A nanobody against a gammaproteobacterial response regulator

The binder covers a surface of helices and neighbouring loops on a two-component system response regulator from Gammaproteobacteria, where acidic and basic side chains lie beside aromatic and aliphatic ones. All structures and binding outcomes here come from computation, not measurement.

Target, possibly one domain of the protein: MSDDKSNYSRSGSIKNILIADDSNTERTHLKKILESAGYVVTEAPSGSKAFELAKSNMPDLILLDIIMDDGDGYQTCRKLKRAPETSDIPVIMVSSKQNDVDRKWALKLGALDYIVKPYNDEDLIQRLSEV

Starting nanobody: QVQLQESGGGLVQPGGSLRLSCAASGSITGLGTVGWYRQAPGKQREPVAISLADGFPLYAEPVKGRFTISRDNAQNKVYLQMNSLKPEDTAVYYCWLFARGASRASWGQGTQVTVSS

This is the structural model for those sequences.
């Protein structure tokens, strides 16, 4: 039993990723890329489902699309960072357009980074390895 | 399609106040994140303030404590109360918002704010 103030080591080893995107096509594509790279993927089709799954599954990383039907990803990111059980899970926001304004707000809300679609598969995996 | 109409800009002396309004119309079922951005002559557009869907506000550092964003979800309106205005606040101010369910943000045409002694 390894229970101290840091229960377990997550020394940059990401294994379980939650992806949140309401586009079936884009979510399926991202899942395939991540699974091909060896990650275990949990899918959420909405921000509210993403919050529920983050609490129950405690993923190592959340990839969160900004635009979703039940609310924008900015609100979901805020909820994740306010809840004690999920606040330590790194969040990377994903958007269909690069926008310096959107990036600044994402970072102010506690996101680790901001990735613009369409992304190159290899660049995406490299970025995730640096988390 | 969503149309945004700003109002409330004008000429004001340093230390003065202005209140900007933005009315959203068209095919809109509600407001998500809303905000104000500004662009001074020869400069890039920069963020001023946003209000998340639940009303939580974020402010750019130069305006924190002086500007207040607010929203009226029932009337699809967004406001920016600007107090203690400085010459550095001179810019065209743009309303910006996501309509609920929209795939992209909408922008207004802007309203001029000039702070001059």
């Amino acid at each position: 039993m390894s229970d101290d103030k840091s229960n377990y080591s997550r020394s940059g080893s990401i294994k379980n990723i939650l992806i949140a995107d309401d586009s079936n096509t884009e979510r399926t594509h991202l899942k395939k890329i991540l699974e091909s790279a060896g990650y275990v993927v949990t899918e959420a089709p909405s921000g509210s489902k993403a919050f529920e799954l983050a609490k129950s599954n405690m993923p190592d990383l959340i990839l969160l699309d900004i635009i979703m039907d039940d609310g924008d990803g900015y609100q979901t990111c805020r909820k994740l960072k306010r809840a004690p059980e999920t606040s330590d899970i790194p969040v990377i926001m994903v958007s269909s357009k690069q926008n310096d304004v959107d990036r600044k707000w994402a970072l102010k809300l506690g996101a680790l980074d901001y990735i613009v679609k369409p992304y190159n598969d290899e660049d995406l995996i490299q970025r995730l390895s640096e988390v | 399609q969503v149309q945004l109409q700003e109002s409330g800009g004008g000429l004001v002396q340093p230390g003065g106040s202005l209140r900007l309004s933005c009315a959203a119309s068209g095919s809109i079922t509600g407001l998500g994140t809303v905000g104000w951005y500004r662009q001074a002559p020869g400069k890039q557009r920069e963020p001023v303030a946003i209000s998340l869907a639940d009303g939580f506000p974020l402010y750019a550092e130069p305006v924190k404590g002086r500007f207040t964003i607010s929203r009226d979800n029932a009337q699809n309106k967004v406001y920016l109360q600007m107090n203690s205005l400085k010459p550095e606040d001179t810019a065209v101010y743009y309303c910006w918002l996501f309509a609920r369910g929209a795939s992209r943000a909408s922008w207004g045409q802007g309203t001029q704010v000039t702070v001059s002694s």

Numbering is sequential along each chain, not by an antibody scheme. Each round makes substitutions in the binder and is compared with the reference, the best design so far.

Round 1 makes L52→E and F56→W in CDR2. L52 packs against target Y74, R78 and L109, and F56 against R78. Predicted affinity decreases sharply. No reliable binding arrangement emerges; a charge in a largely nonpolar site, a bulkier ring, or both may be responsible.

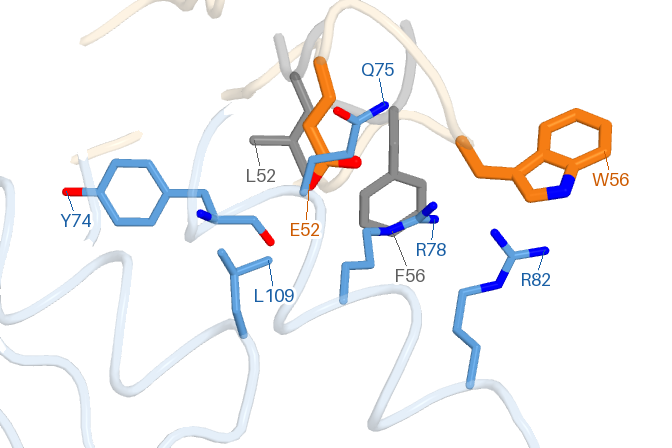
L52→E and F56→W near target Y74, R78 and L109, with old side chains gray, new ones orange and target residues blue. In every panel, a dashed line is a polar contact in that particular model; the text counts only contacts that most of the models share.

Round 2 pairs T33→S in CDR1 with F98→L in CDR3. T33 hydrogen-bonds to target D72, and F98 rests on target I67. The pair is predicted to improve binding and becomes the reference. S33 only grazes target G71 and Q75, while L98 packs on D72. Elsewhere, binder Y37 gains a hydrogen bond to target K97, and binder A53 packs on Q75. The smaller side chains may seat better, though neither can be credited alone.

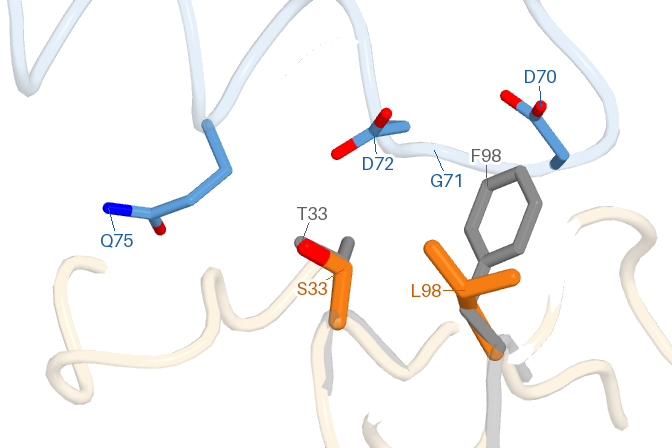
T33→S and F98→L beside target G71, D72 and Q75, with the old binder laid onto the new pose.

Round 3 tries A53→S in CDR2 and R100→E in CDR3. A53 packs on target Q75 and bonds to it through its backbone; R100 has no lasting contact. Predicted affinity is essentially unchanged, so the reference stays. S53 keeps the backbone bond and E100 makes no stable contact, leaving the interface much as it was.

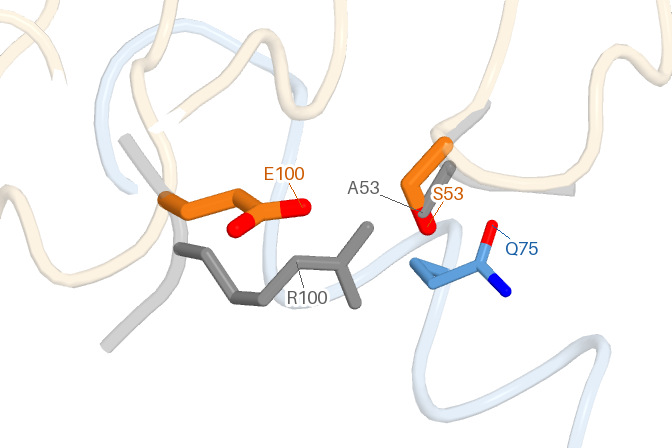
A53→S and R100→E, shown with target Q75.

Round 4 combines L52→M with D54→A. L52 touches target Y74, Q75, R78 and L109, and D54 forms a salt bridge with R78. Predicted affinity is far lower. The variant cannot be placed with confidence. Alanine cannot pair with arginine, and methionine may fill leucine's space poorly.

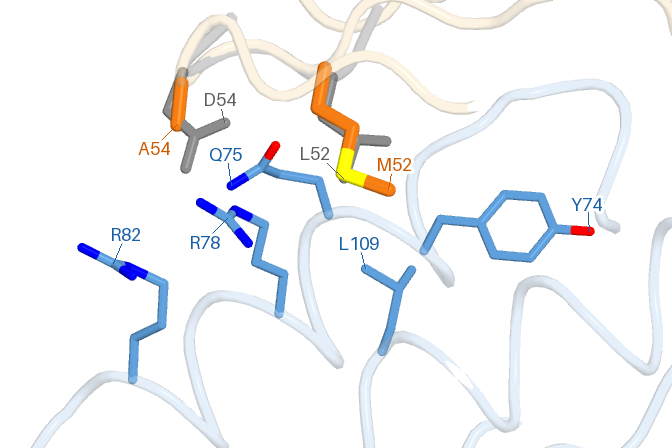
L52→M and D54→A near target Y74, R78 and L109.

Round 5 makes A53→S, L98→R and R100→E. A53 contacts target Q75, L98 packs on target D72, and R100 is free of steady contacts. Predicted affinity stays about level, and nothing is carried forward. S53 adds a side-chain hydrogen bond to Q75, R98 brushes target D70 and G71, and E100 remains unengaged. Set beside round 3, the arginine adds little, perhaps because it finds no salt bridge.

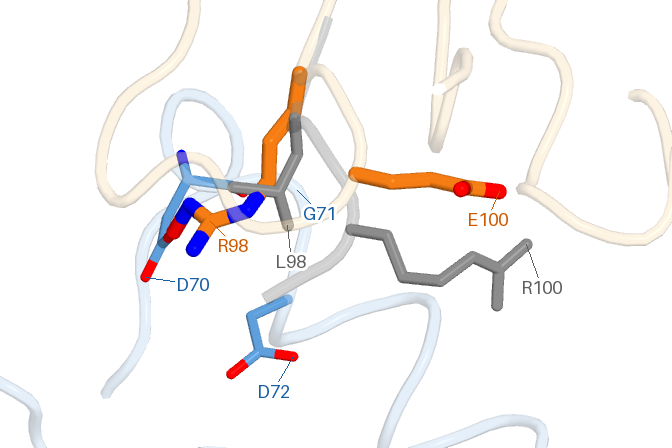
L98→R and R100→E, shown with target D70, G71 and D72.

Round 6 joins A53→S and R100→E with P57→E in CDR2. Of the old residues, only A53 holds a steady contact, with target Q75. Predicted affinity increases greatly, and this design becomes the reference. The binder shifts: its S33 and S53 hydrogen-bond to Q75, and its Y37 leaves target K97 to pack on D69, whose backbone bonds to binder W96.

Only P57→E separates this design from round 3, so it makes the difference in this background. Yet E57, like E100, has no stable target contact. Removing proline may free CDR2 to settle differently, but the contacts do not establish this.

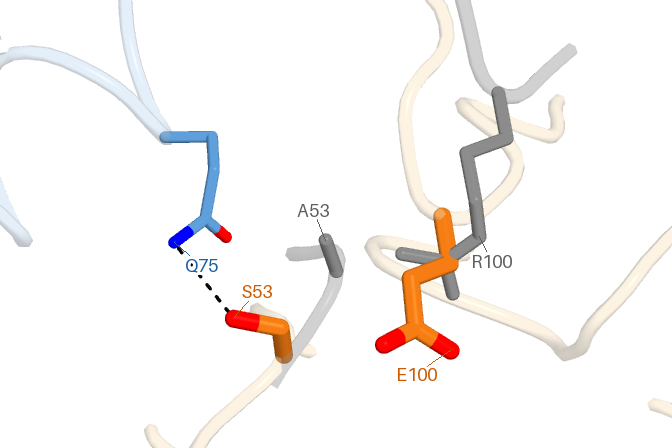
A53→S and R100→E, drawn with target Q75.

Round 7 makes L52→R, D54→R and F56→Y. L52 packs on target Y74, R78 and L109, D54 pairs with R78 and R82, and F56 lies against R78 and L109. Together they are predicted to impair binding severely. No dependable pose results, plausibly because the new positive charges face the target's arginines.

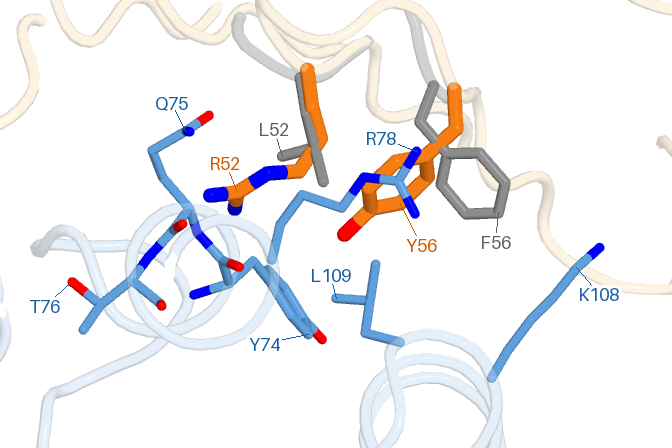
L52→R and F56→Y near target Y74, R78 and L109.

Round 8 tests S53→R with A102→G and A105→S in CDR3. S53 bonds to target Q75, A102 skims target D72, and A105 packs on target D70 with a backbone-to-backbone hydrogen bond. Predicted affinity is lower. In a shifted pose, R53 keeps only the backbone bond to Q75, G102 bonds to target D69, and S105 just reaches target I67. The new contacts may not repay the weakened hold on D70 and Q75.

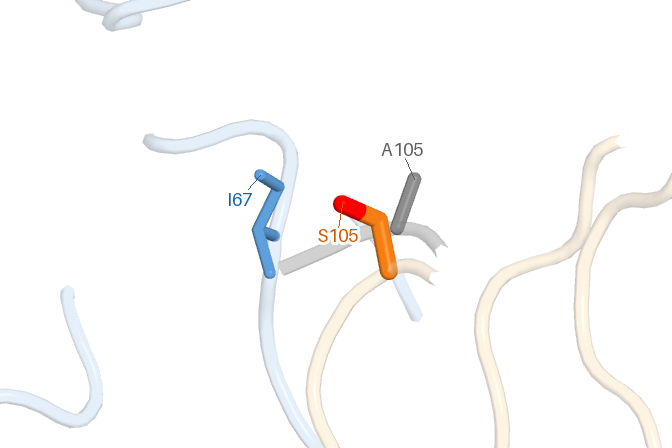
A105→S near target I67, with the old binder laid onto the new pose.

Round 9 brings L52→V, L58→Q and S103→N. L52 sits on target Y74, R78 and L109, L58 on target W105, K108 and L109, and S103 lightly meets target S46 and D70 to D72. Predicted affinity decreases steeply. The placement is uncertain; shortening one leucine and making the other polar probably erodes the hydrophobic packing.

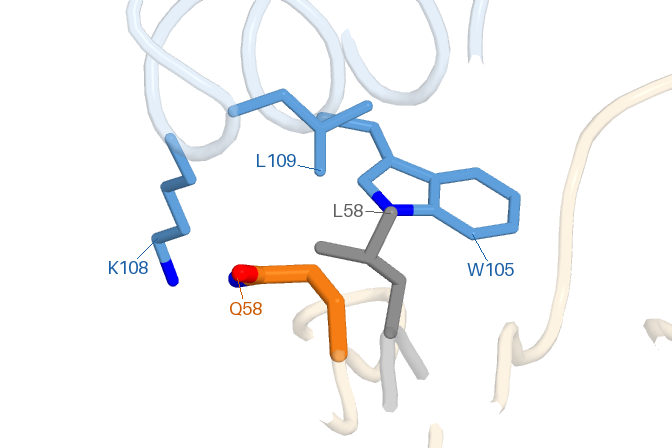
L58→Q beside target W105, K108 and L109.

Round 10 pairs S53→R with L98→G. S53 hydrogen-bonds to target Q75, and L98 packs on D72 and Q75. The predicted affinity is much lower. G98 forms a backbone bond with target D70 but has no side chain to pack, and R53 retains only its backbone bond. Binder S33 loses Q75, and Y37 and W96 lose target D69, suggesting a wider loosening.

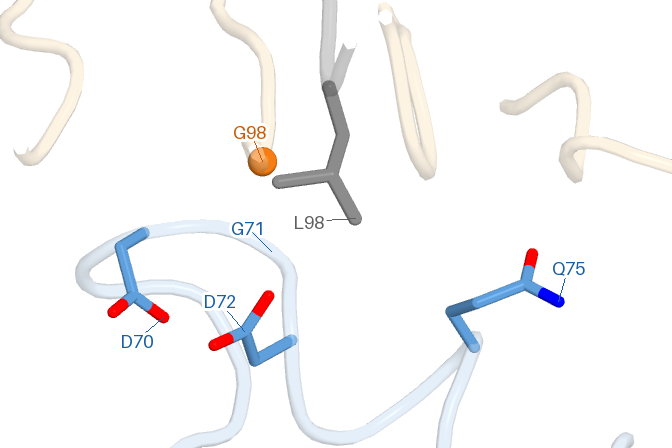
L98→G among target D70, G71, D72 and Q75.

Round 11 makes S53→P, L98→V and A105→S. S53 bonds to target Q75, L98 covers D72 and Q75, and A105 holds target D70. These substitutions are predicted to impair binding. P53 packs on Q75 without hydrogen bonding, V98 hardly reaches G71 and D72, and S105 has no steady partner. Binder Y37 and W107 also leave target D69, so a poorer grip on this loop may contribute.

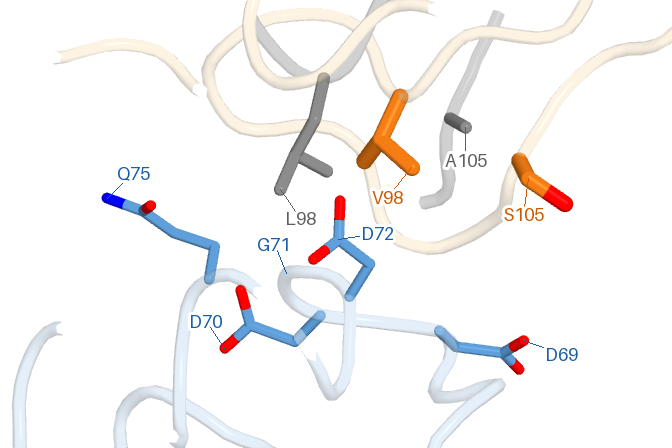
L98→V and A105→S near target D70, D72 and Q75.

Round 12 tries L52→W and R104→K. L52 packs on target Y74, R78 and L109, while R104 in CDR3 forms salt bridges with target D22 and D70. Predicted affinity decreases markedly. W52 keeps R78 and L109 and bonds to Q75, but loses Y74, and binder S53 lets go of Q75. K104 merely packs on D70. Tryptophan may be too bulky, and lysine may lack arginine's reach.

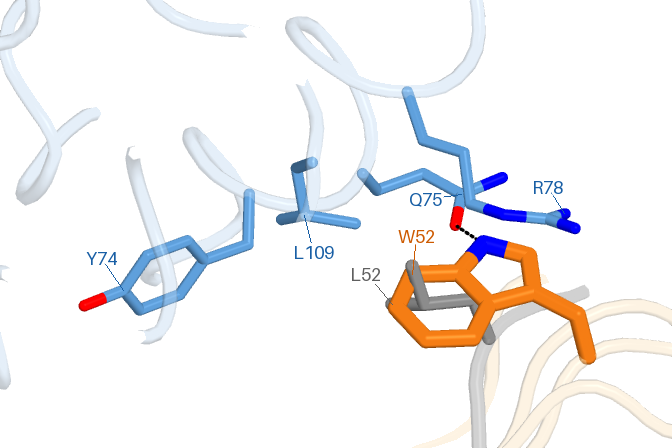
L52→W beside target Y74, Q75, R78 and L109.

Round 13 combines S33→T and L98→R. S33 bonds to target Q75, and L98 packs on D72 and Q75. Predicted affinity comes out lower. T33 keeps the bond and R98 gains a salt bridge with D72, but R98 no longer packs on Q75 and binder A105 loses its backbone bond to target D70. Arginine was neutral in round 5, so the cost may lie with threonine or the changed background.

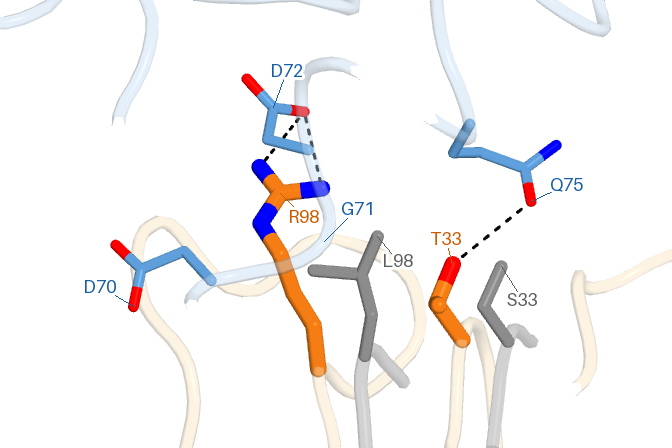
S33→T and L98→R near target D70, D72 and Q75.

Round 14 makes S53→R, D54→Y and F56→I. S53 bonds to target Q75, D54 pairs with R78 and R82, and F56 packs on R78 and L109. A large decrease in affinity is predicted. No trustworthy pose is found; losing the acid while adding an arginine probably suits this basic patch badly.

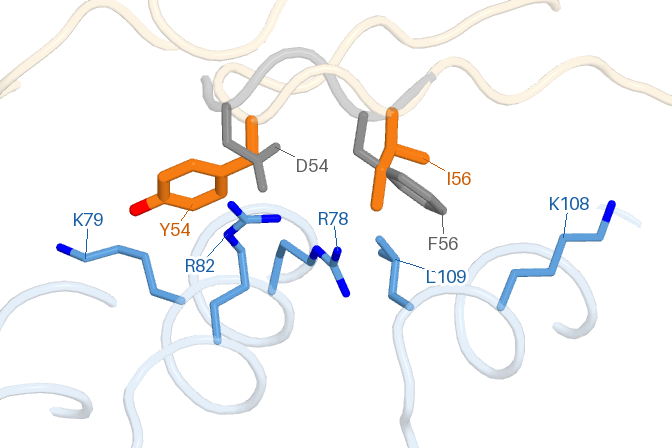
D54→Y and F56→I near target R78, R82 and L109.

Round 15 tests F56→E and R104→H. F56 rests on target R78 and L109, and R104 bridges to target D22 and D70. The pair is predicted to impair binding heavily. The binder's position is unresolved. Glutamate cannot reproduce the ring's packing, and short, mostly neutral histidine is unlikely to sustain the salt bridges.

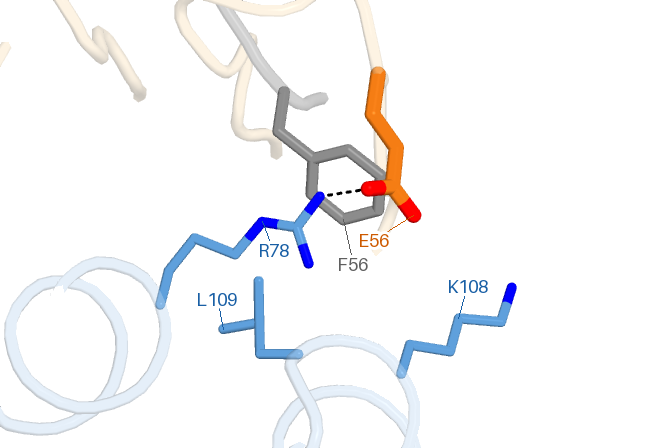
F56→E beside target R78, K108 and L109.

Round 16 makes V34→A in CDR1, with S53→R and L98→V. V34 has no regular target contact, S53 bonds to target Q75, and L98 packs on D72 and Q75. Predicted affinity is considerably lower. A34 stays uninvolved, R53 keeps just the backbone bond, and V98 scarcely meets D72. Binder L52 loses target Y74, and Y37 and W96 lose D69, which suggests poorer seating overall.

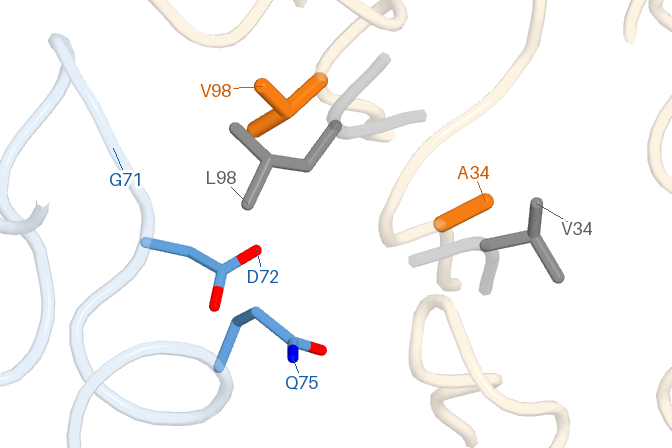
L98→V and V34→A, shown with target G71, D72 and Q75.

The best design is that of round 6, carrying T33→S, A53→S, P57→E, F98→L and R100→E. Its predicted affinity is far higher than that of the starting nanobody, and its modelled interface is moderately confident.

Final sequence: QVQLQESGGGLVQPGGSLRLSCAASGSITGLGSVGWYRQAPGKQREPVAISLSDGFELYAEPVKGRFTISRDNAQNKVYLQMNSLKPEDTAVYYCWLLAEGASRASWGQGTQVTVSS

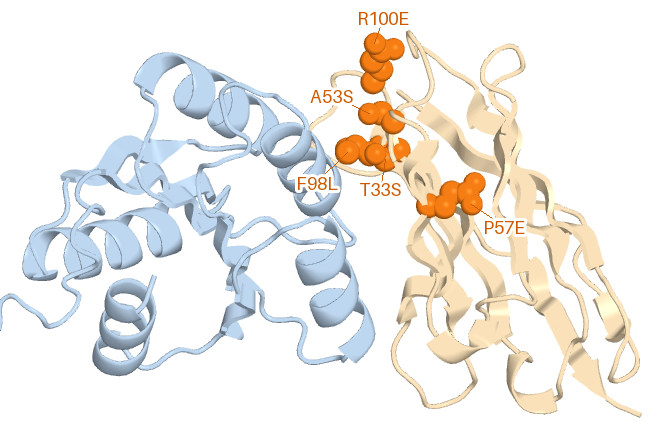
The final complex, with the target pale blue, the binder pale orange and side chains that differ from the start as orange spheres.

The predictions favor hydrophobic cover for the target's helices: binder L52, F56 and L58 across target Y74, R78, W105, K108 and L109, supported by binder P47 and I50. They also favor matched charges, with binder D54 facing target R78 and R82, and binder R104 facing target D22 and D70. Target Q75 suits small hydrogen-bonding serines at binder positions 33 and 53, with L98 packing alongside. The target loop at D69 and D70 is held by binder Y37, W96, A105 and W107. Glutamate is preferred to proline at binder position 57, despite making no steady contact.

Every variant that replaces binder L52, D54, F56, L58 or R104 has far lower predicted affinity. The predictions also argue against arginine or proline at binder position 53, glycine or valine at 98, and serine at 105. These substitutions all come in combinations, so their individual costs remain uncertain.